Researcher: The target comes from an aphid (Aphididae) non-specific serine/threonine protein kinase: MSGDDRRQSSCCRRVVFDRVLGKGTFSTVYKALVEPDGVRIALKIVHLQDITADHKTLLDCLNEINNLKKLNHPNIIRCLWWDYVDSELKIGLELATGGDLRRIIREHYDNFCLIDEPIIWSCAVQLSSALYHMYESRIMHRDIKPANIFVYGLDEEKHSMYERWKRVKIKLGDFGFSKVITDGQDMMCRSVLGSPLYMSPERMLHQKYYFDSDIWSMACVIYELVALQAPFHLNTLDMNLMTKRIINGFYPPIPSDSYSIKITKFIDSCIIVNHKFRPKISYVLRQARRGLAESRNHVL

The starting design is a 71-residue minibinder: GSVTLEDIRRGLRGVYEKAMAMLEEERRRIDAADDPNDPDDKRDGAEDYFDFFFRQYLTLLFRELRRRLAQ

Computed backbone of the complex, before any changes:
Amino acid sequence: MSGDDRRQSSCCRRVVFDRVLGKGTFSTVYKALVEPDGVRIALKIVHLQDITADHKTLLDCLNEINNLKKLNHPNIIRCLWWDYVDSELKIGLELATGGDLRRIIREHYDNFCLIDEPIIWSCAVQLSSALYHMYESRIMHRDIKPANIFVYGLDEEKHSMYERWKRVKIKLGDFGFSKVITDGQDMMCRSVLGSPLYMSPERMLHQKYYFDSDIWSMACVIYELVALQAPFHLNTLDMNLMTKRIINGFYPPIPSDSYSIKITKFIDSCIIVNHKFRPKISYVLRQARRGLAESRNHVL
Amino acid sequence: GSVTLEDIRRGLRGVYEKAMAMLEEERRRIDAADDPNDPDDKRDGAEDYFDFFFRQYLTLLFRELRRRLAQ
């Protein structure tokens, strides 16, 4: 490990807070300005005194930051720097100027406007590429959902969806300090409180889970890009019914009139109840790349 | 292109009919997969799928209407 992270963590950076972007149980994320450069960032502040400061908890936070710094990939949010000041862990992250996929999906939902299939395939490639890199790095995300997938380079001034999305990069983020105080069992409990819509059957059943659990969650995101609604969405929250749908793999089929059968088959191949029959991430990435290439050729 | 009131009425009728057909097909799939010992819970959960299918087909109708109006 080079000393680059330690040099960044020890810098006296002047940061001017703009506004709160979000709050978690142990953290707050701000839109902030780093002076004198004028660079805007997402500043995550973890309140360690609220976690009951012990040596192990702090070391787990620092190890999680170190693991995040290992993930050098164009589709994963970069940790720019970190610092520990005034009993607070401060993490400088890339600011997503286009927001997240939750906002994008909601806008399309509200306007009755489908997302073009090549764009969905591009998202599938980018997410699968990020997951492939994480698999090689032995890191599971554990909380893949549209709100954690950030959008960069969206040109909202253009009229056509192709031109608006032409240079878009999406980046998986929020690797969360829930891992520091929540191991596999602890993380499951906290994830249930947060957003069970994207949890695999084995996680809903409080069983051991592996990398193929992230493949399920990614496929739920791709389904939502297609359908503009999560596969296990309920109009009225009913945890018993949601659990039954997830563990039985019951989600509404996508009408054939809206998209090619290829994207439906891609999604269906990943939303498999028995995790042992889910494809490997390398295969998923290859299928996503094939789908993207074919979607561009169908202009003929 | 133009869109008439009759086109809209026919389109909405088609949306309803397609959503009902999808719901009935899904009910048949659920019934075929049911555990005989617990038949009611699965079927009770499928009714909100009508809203999902209706909205899907309504979205397709709006796409077609936008296309015609742009001509």

Where do they meet?

Modeller: All structures and outcomes here are computed by a model rather than measured. The binder's second helix lies across a site made largely of loops. Its Tyr49, Phe52, Phe53 and Tyr57 cover a target patch containing Pro252, Pro253 and Pro255. Further along, binder Arg55, Leu58, Thr59 and Phe62 surround target Phe112, while binder Asp48 forms a salt bridge with target Arg245.

Researcher: What does D44Q+F62V do in the first round?

Modeller: Predicted affinity increases greatly, making this the best design so far. In the second helix, position 44 has no steady target contact before or after, and valine rests against target Phe112 as phenylalanine did. Elsewhere, binder Asp38 gains a salt bridge with target Lys244. These contacts don't readily explain so large a gain, and neither substitution is isolated.

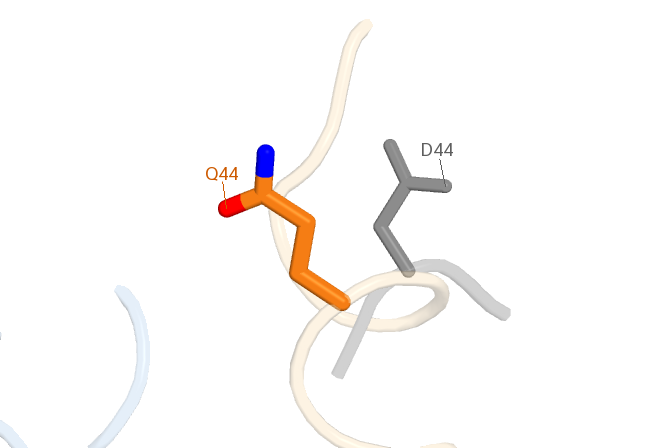
D44Q, with the old side chain gray and the new orange; target residues, blue in close-ups, are too distant to appear here. Throughout, dashed lines are the polar contacts of just the one model drawn; a bond that most other predictions lack is treated as absent in the text.

Researcher: Building on that, what about F53D+V62Y?

Modeller: It ranks far worse, and the binder cannot be placed reliably. Binder Phe53 had covered target Pro252 and Pro253, and a charged aspartate probably suits those nonpolar rings poorly. Tyrosine replacing valine beside target Phe112 may also contribute.

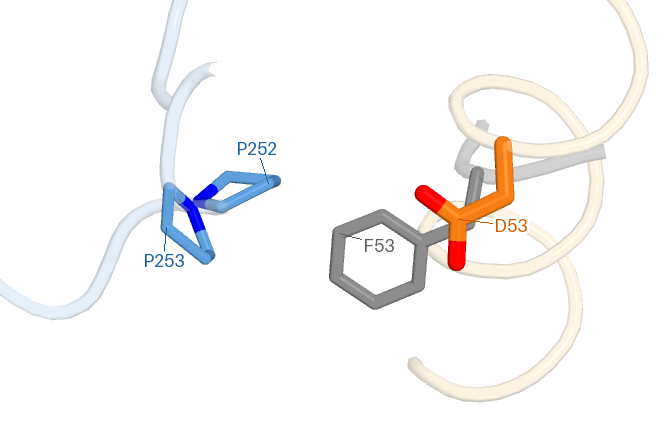
F53D beside target Pro252 and Pro253.

Researcher: And I30K+L58V?

Modeller: That pair is predicted to bind much more weakly. Ile30, in the binder's first helix, lay against target Phe250, whereas lysine finds no lasting partner. Binder Val58 still meets target Phe112, but binder Tyr49 loses its hydrogen bond to the target's Phe250 backbone. Disturbed packing around that residue is a plausible cause.

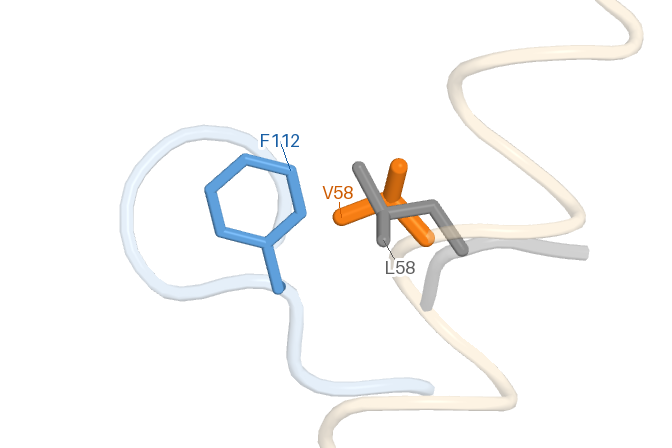
L58V beside target Phe112.

Researcher: How does D48A fare?

Modeller: It is computed to be strongly unfavorable. In the best design so far, Asp48 only grazes target Leu234, Asn235 and Arg245, yet alanine leaves no dependable binding pose. A negative charge near that arginine may matter more than such light contacts suggest.

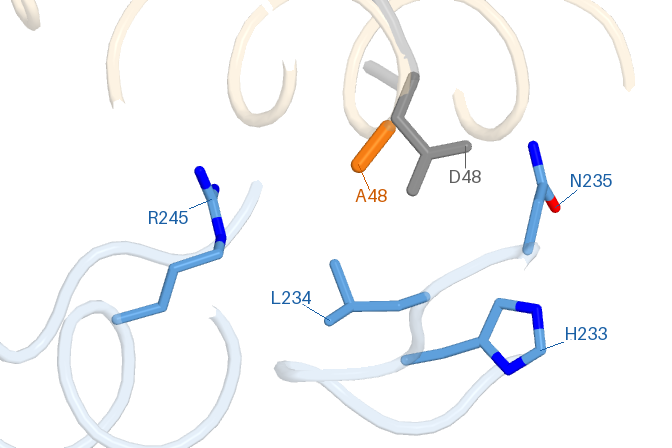
D48A with target His233, Leu234, Asn235 and Arg245.

Researcher: What happens with D40N+D48N?

Modeller: Predicted affinity decreases sharply. Binder position 40 has no stable contact either way. Asn48 hydrogen-bonds to target Arg245 and the His233 backbone, but binder Tyr49 and Tyr57 lose packing against target Tyr251 and Pro255, respectively. Asparagine resembles aspartate without its charge, so hydrogen bonds may be no substitute here, although D40N could share the blame.

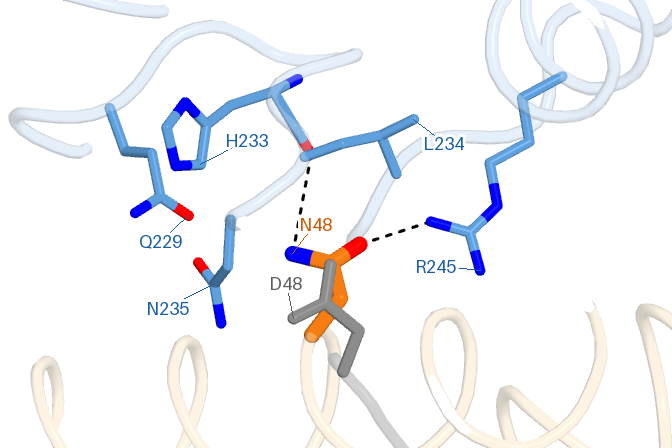
D48N among target Gln229, His233, Asn235 and Arg245.

Researcher: What comes of A33P+K42P?

Modeller: The ranking is essentially unchanged, so neither is kept. Binder position 33, in the first helix, gives up its contact with target Phe250. Position 42, in the second, goes from no steady contact to resting on target Lys244 and Asn248. The loss and gain may offset each other.

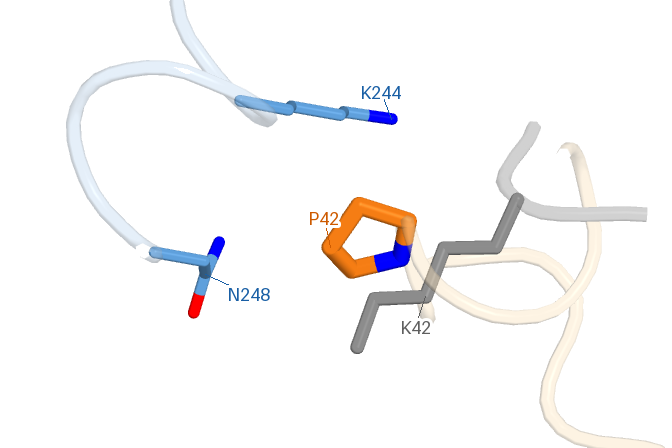
K42P near target Lys244 and Asn248, with the old binder laid onto the new pose.

Researcher: And D48M?

Modeller: It is expected to reduce affinity greatly. Aspartate's light contacts with target Leu234, Asn235 and Arg245 give way to an uncertain pose. Small, polar and long nonpolar replacements have all fared badly, which points to the missing negative charge.

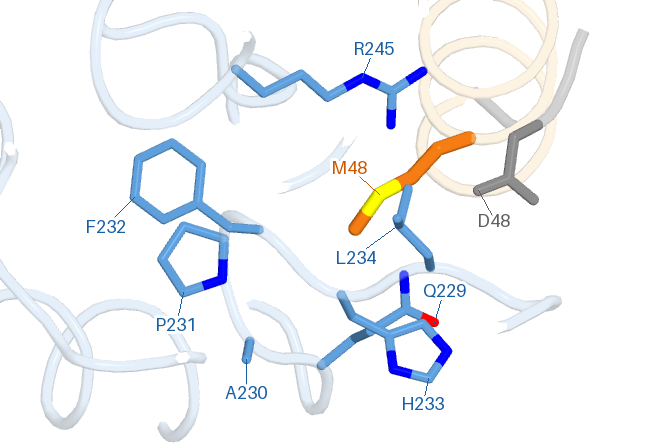
D48M laid onto the earlier pose, near target residues including Gln229, His233, Leu234 and Arg245.

Researcher: How about F52V+R55I?

Modeller: This variant ranks far worse, with no trustworthy placement. Binder Phe52 had nestled against target Ala227, Gln229 and Pro252. Binder Arg55 had lain along target Tyr109 and Phe112, hydrogen-bonding to the former's backbone. Shorter, branched side chains probably cannot reach as far and favor helices less, but their separate effects are unknown.

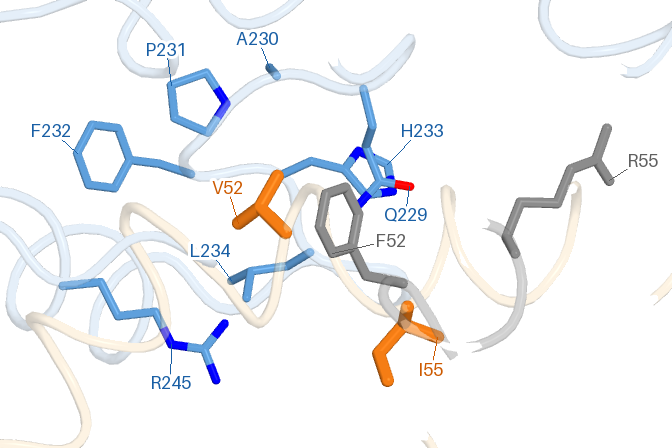
F52V+R55I laid onto the earlier pose, with target Gln229 through Leu234 and Arg245.

Researcher: What does D34G+D35G do?

Modeller: It is predicted to bind more tightly and becomes the best design so far. Neither aspartate, in the loop between the binder's helices, had a steady target contact. Now Gly35 brushes target Phe250, and binder Pro36 settles against that ring. Binder Gln44 also reaches target Leu241 and hydrogen-bonds to the Thr236 backbone, though some contacts with target Lys244 and Arg245 disappear. Added flexibility or reduced charge may let the loop reposition.

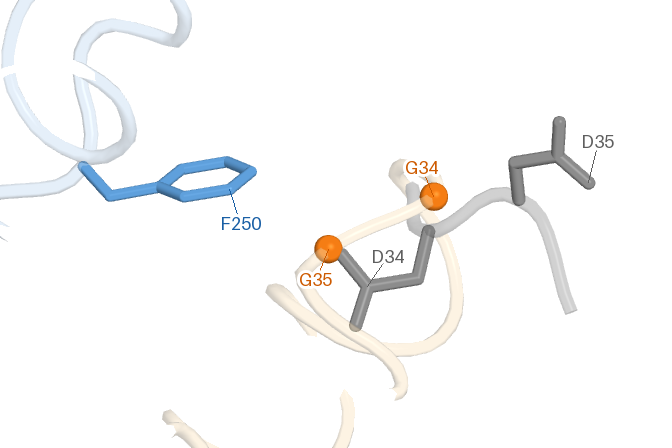
D34G+D35G near target Phe250, with the old binder laid onto the new pose.

Researcher: From there, what about P36I?

Modeller: Predicted affinity increases, and the substitution is carried forward. Proline in this binder loop met target Phe250; isoleucine keeps that contact and adds target Lys244. Its branched hydrocarbon probably suits both the aromatic ring and the nonpolar stem of the lysine.

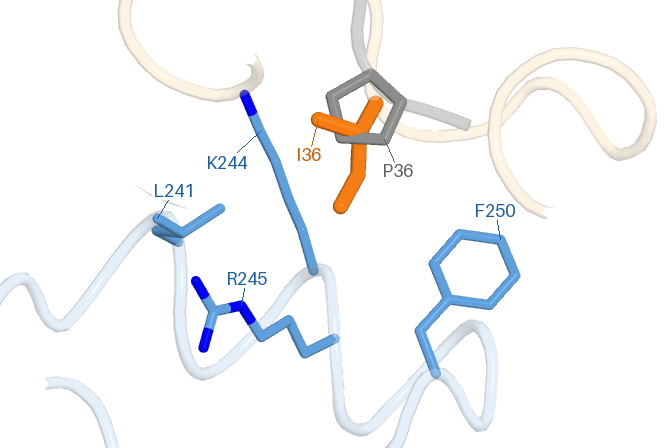
P36I with target Leu241, Lys244, Arg245 and Phe250.

Researcher: And M22L+G45Q?

Modeller: It ranks about the same and is set aside. In the binder's first helix, Leu22 firms up a glancing contact with target Pro255. In the second, Gln45 hydrogen-bonds to target Arg245, which glycine only skimmed. However, binder Gln44 and Asp48 lose hydrogen bonds to the target backbone and Ile36 leaves target Lys244, perhaps cancelling the gains.

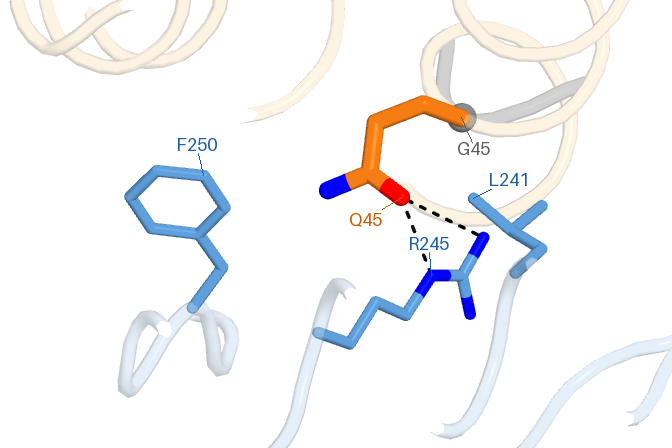
G45Q near target Leu241, Arg245 and Phe250.

Researcher: How does G35T+F52V compare?

Modeller: It is computed to be highly unfavorable, and no convincing complex emerges. Binder Gly35 had lightly touched target Lys244 and Asn248, and threonine may restrict that loop. Valine removes the ring that met target Ala227, Gln229 and Pro252. Both rounds containing F52V fare badly, suggesting that the ring matters, though neither isolates it.

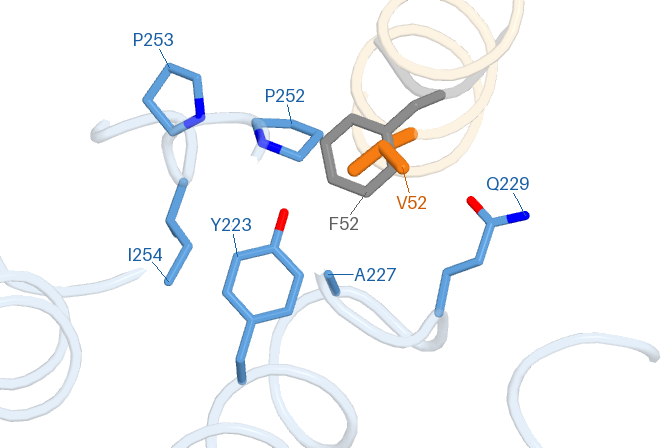
F52V among target residues including Tyr223, Ala227, Gln229 and Pro252.

Researcher: What about A33V+L58F?

Modeller: Predicted affinity holds level, so the best design so far stands. Binder position 33 still contacts target Phe250, and position 58 still contacts target Phe112. Larger nonpolar groups seem tolerated together here, without reaching new partners.

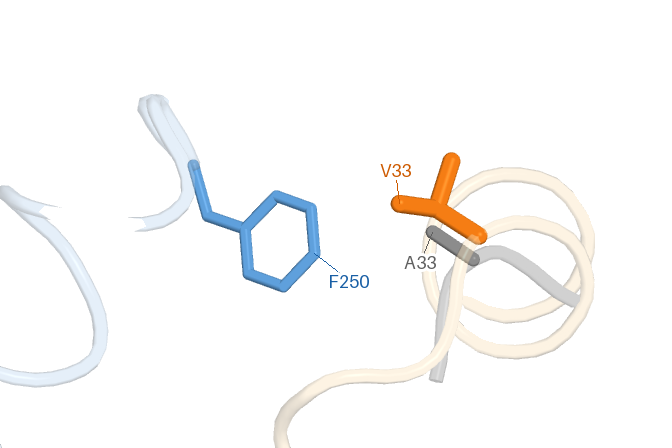
A33V beside target Phe250.

Researcher: And E26D+I36L?

Modeller: That variant is predicted to bind far more weakly. In the binder's first helix, position 26 trades target Pro253 for Phe250 and a salt bridge with Arg245. Binder Leu36 scarcely reaches target Lys244 and no longer covers Phe250, which also loses contacts with binder Ile30, Ala33 and Tyr49. The new interactions apparently cannot repay that rearrangement, which either substitution might cause.

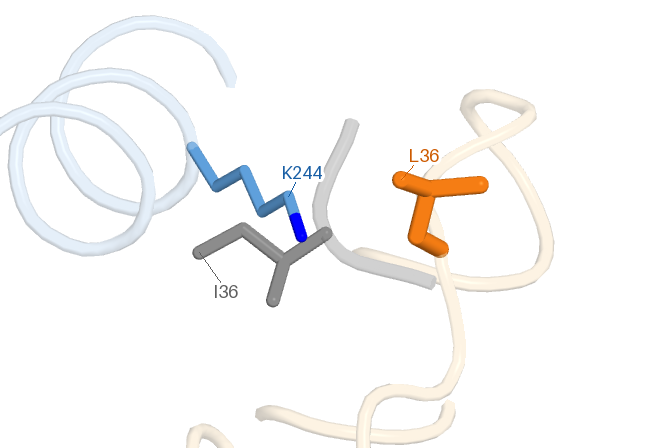
I36L near target Lys244, with the old binder laid onto the new pose.

Researcher: Which design ranks best overall?

Modeller: The one carrying D34G+D35G+P36I+D44Q+F62V. It ranks far better than the start and has a confidently predicted interface. Its sequence is: GSVTLEDIRRGLRGVYEKAMAMLEEERRRIDAAGGINDPDDKRQGAEDYFDFFFRQYLTLLVRELRRRLAQ

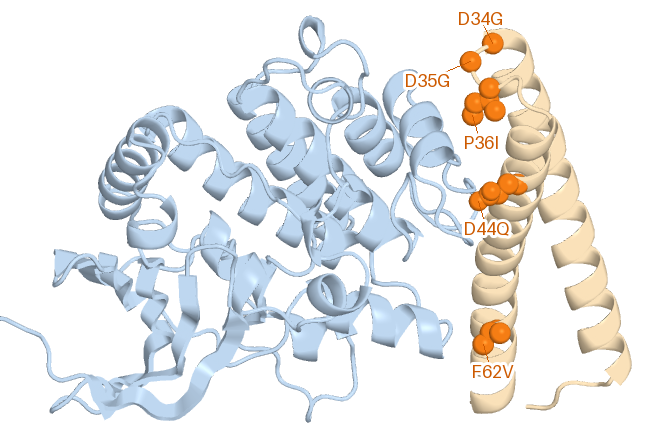
The whole final complex, with the target pale blue, the binder pale orange and side chains that differ from the start as orange spheres.

Researcher: What does this target want from a binder?

Modeller: The predictions favor an aromatic core, with binder Tyr49, Phe52, Phe53 and Tyr57 over the target's proline-rich loop. Beside it, they favor aspartate at binder position 48, which in the best design pairs with target Arg245 and hydrogen-bonds to Asn235.

Target Phe250 appears to prefer nonpolar cover from binder Ile30, Ala33 and Ile36, with glycines at 34 and 35 in the connecting loop. Around target Phe112, binder Arg55 and Arg66 supply hydrogen bonds to the backbone, while Leu58, Thr59 and Val62 provide packing.

The predictions argue against neutralizing binder position 48. With less certainty, because the substitutions come in pairs, they also disfavor removing the rings at 52 or 53, placing a charge at 30, or trading the packing around target Phe250 for an extra polar contact.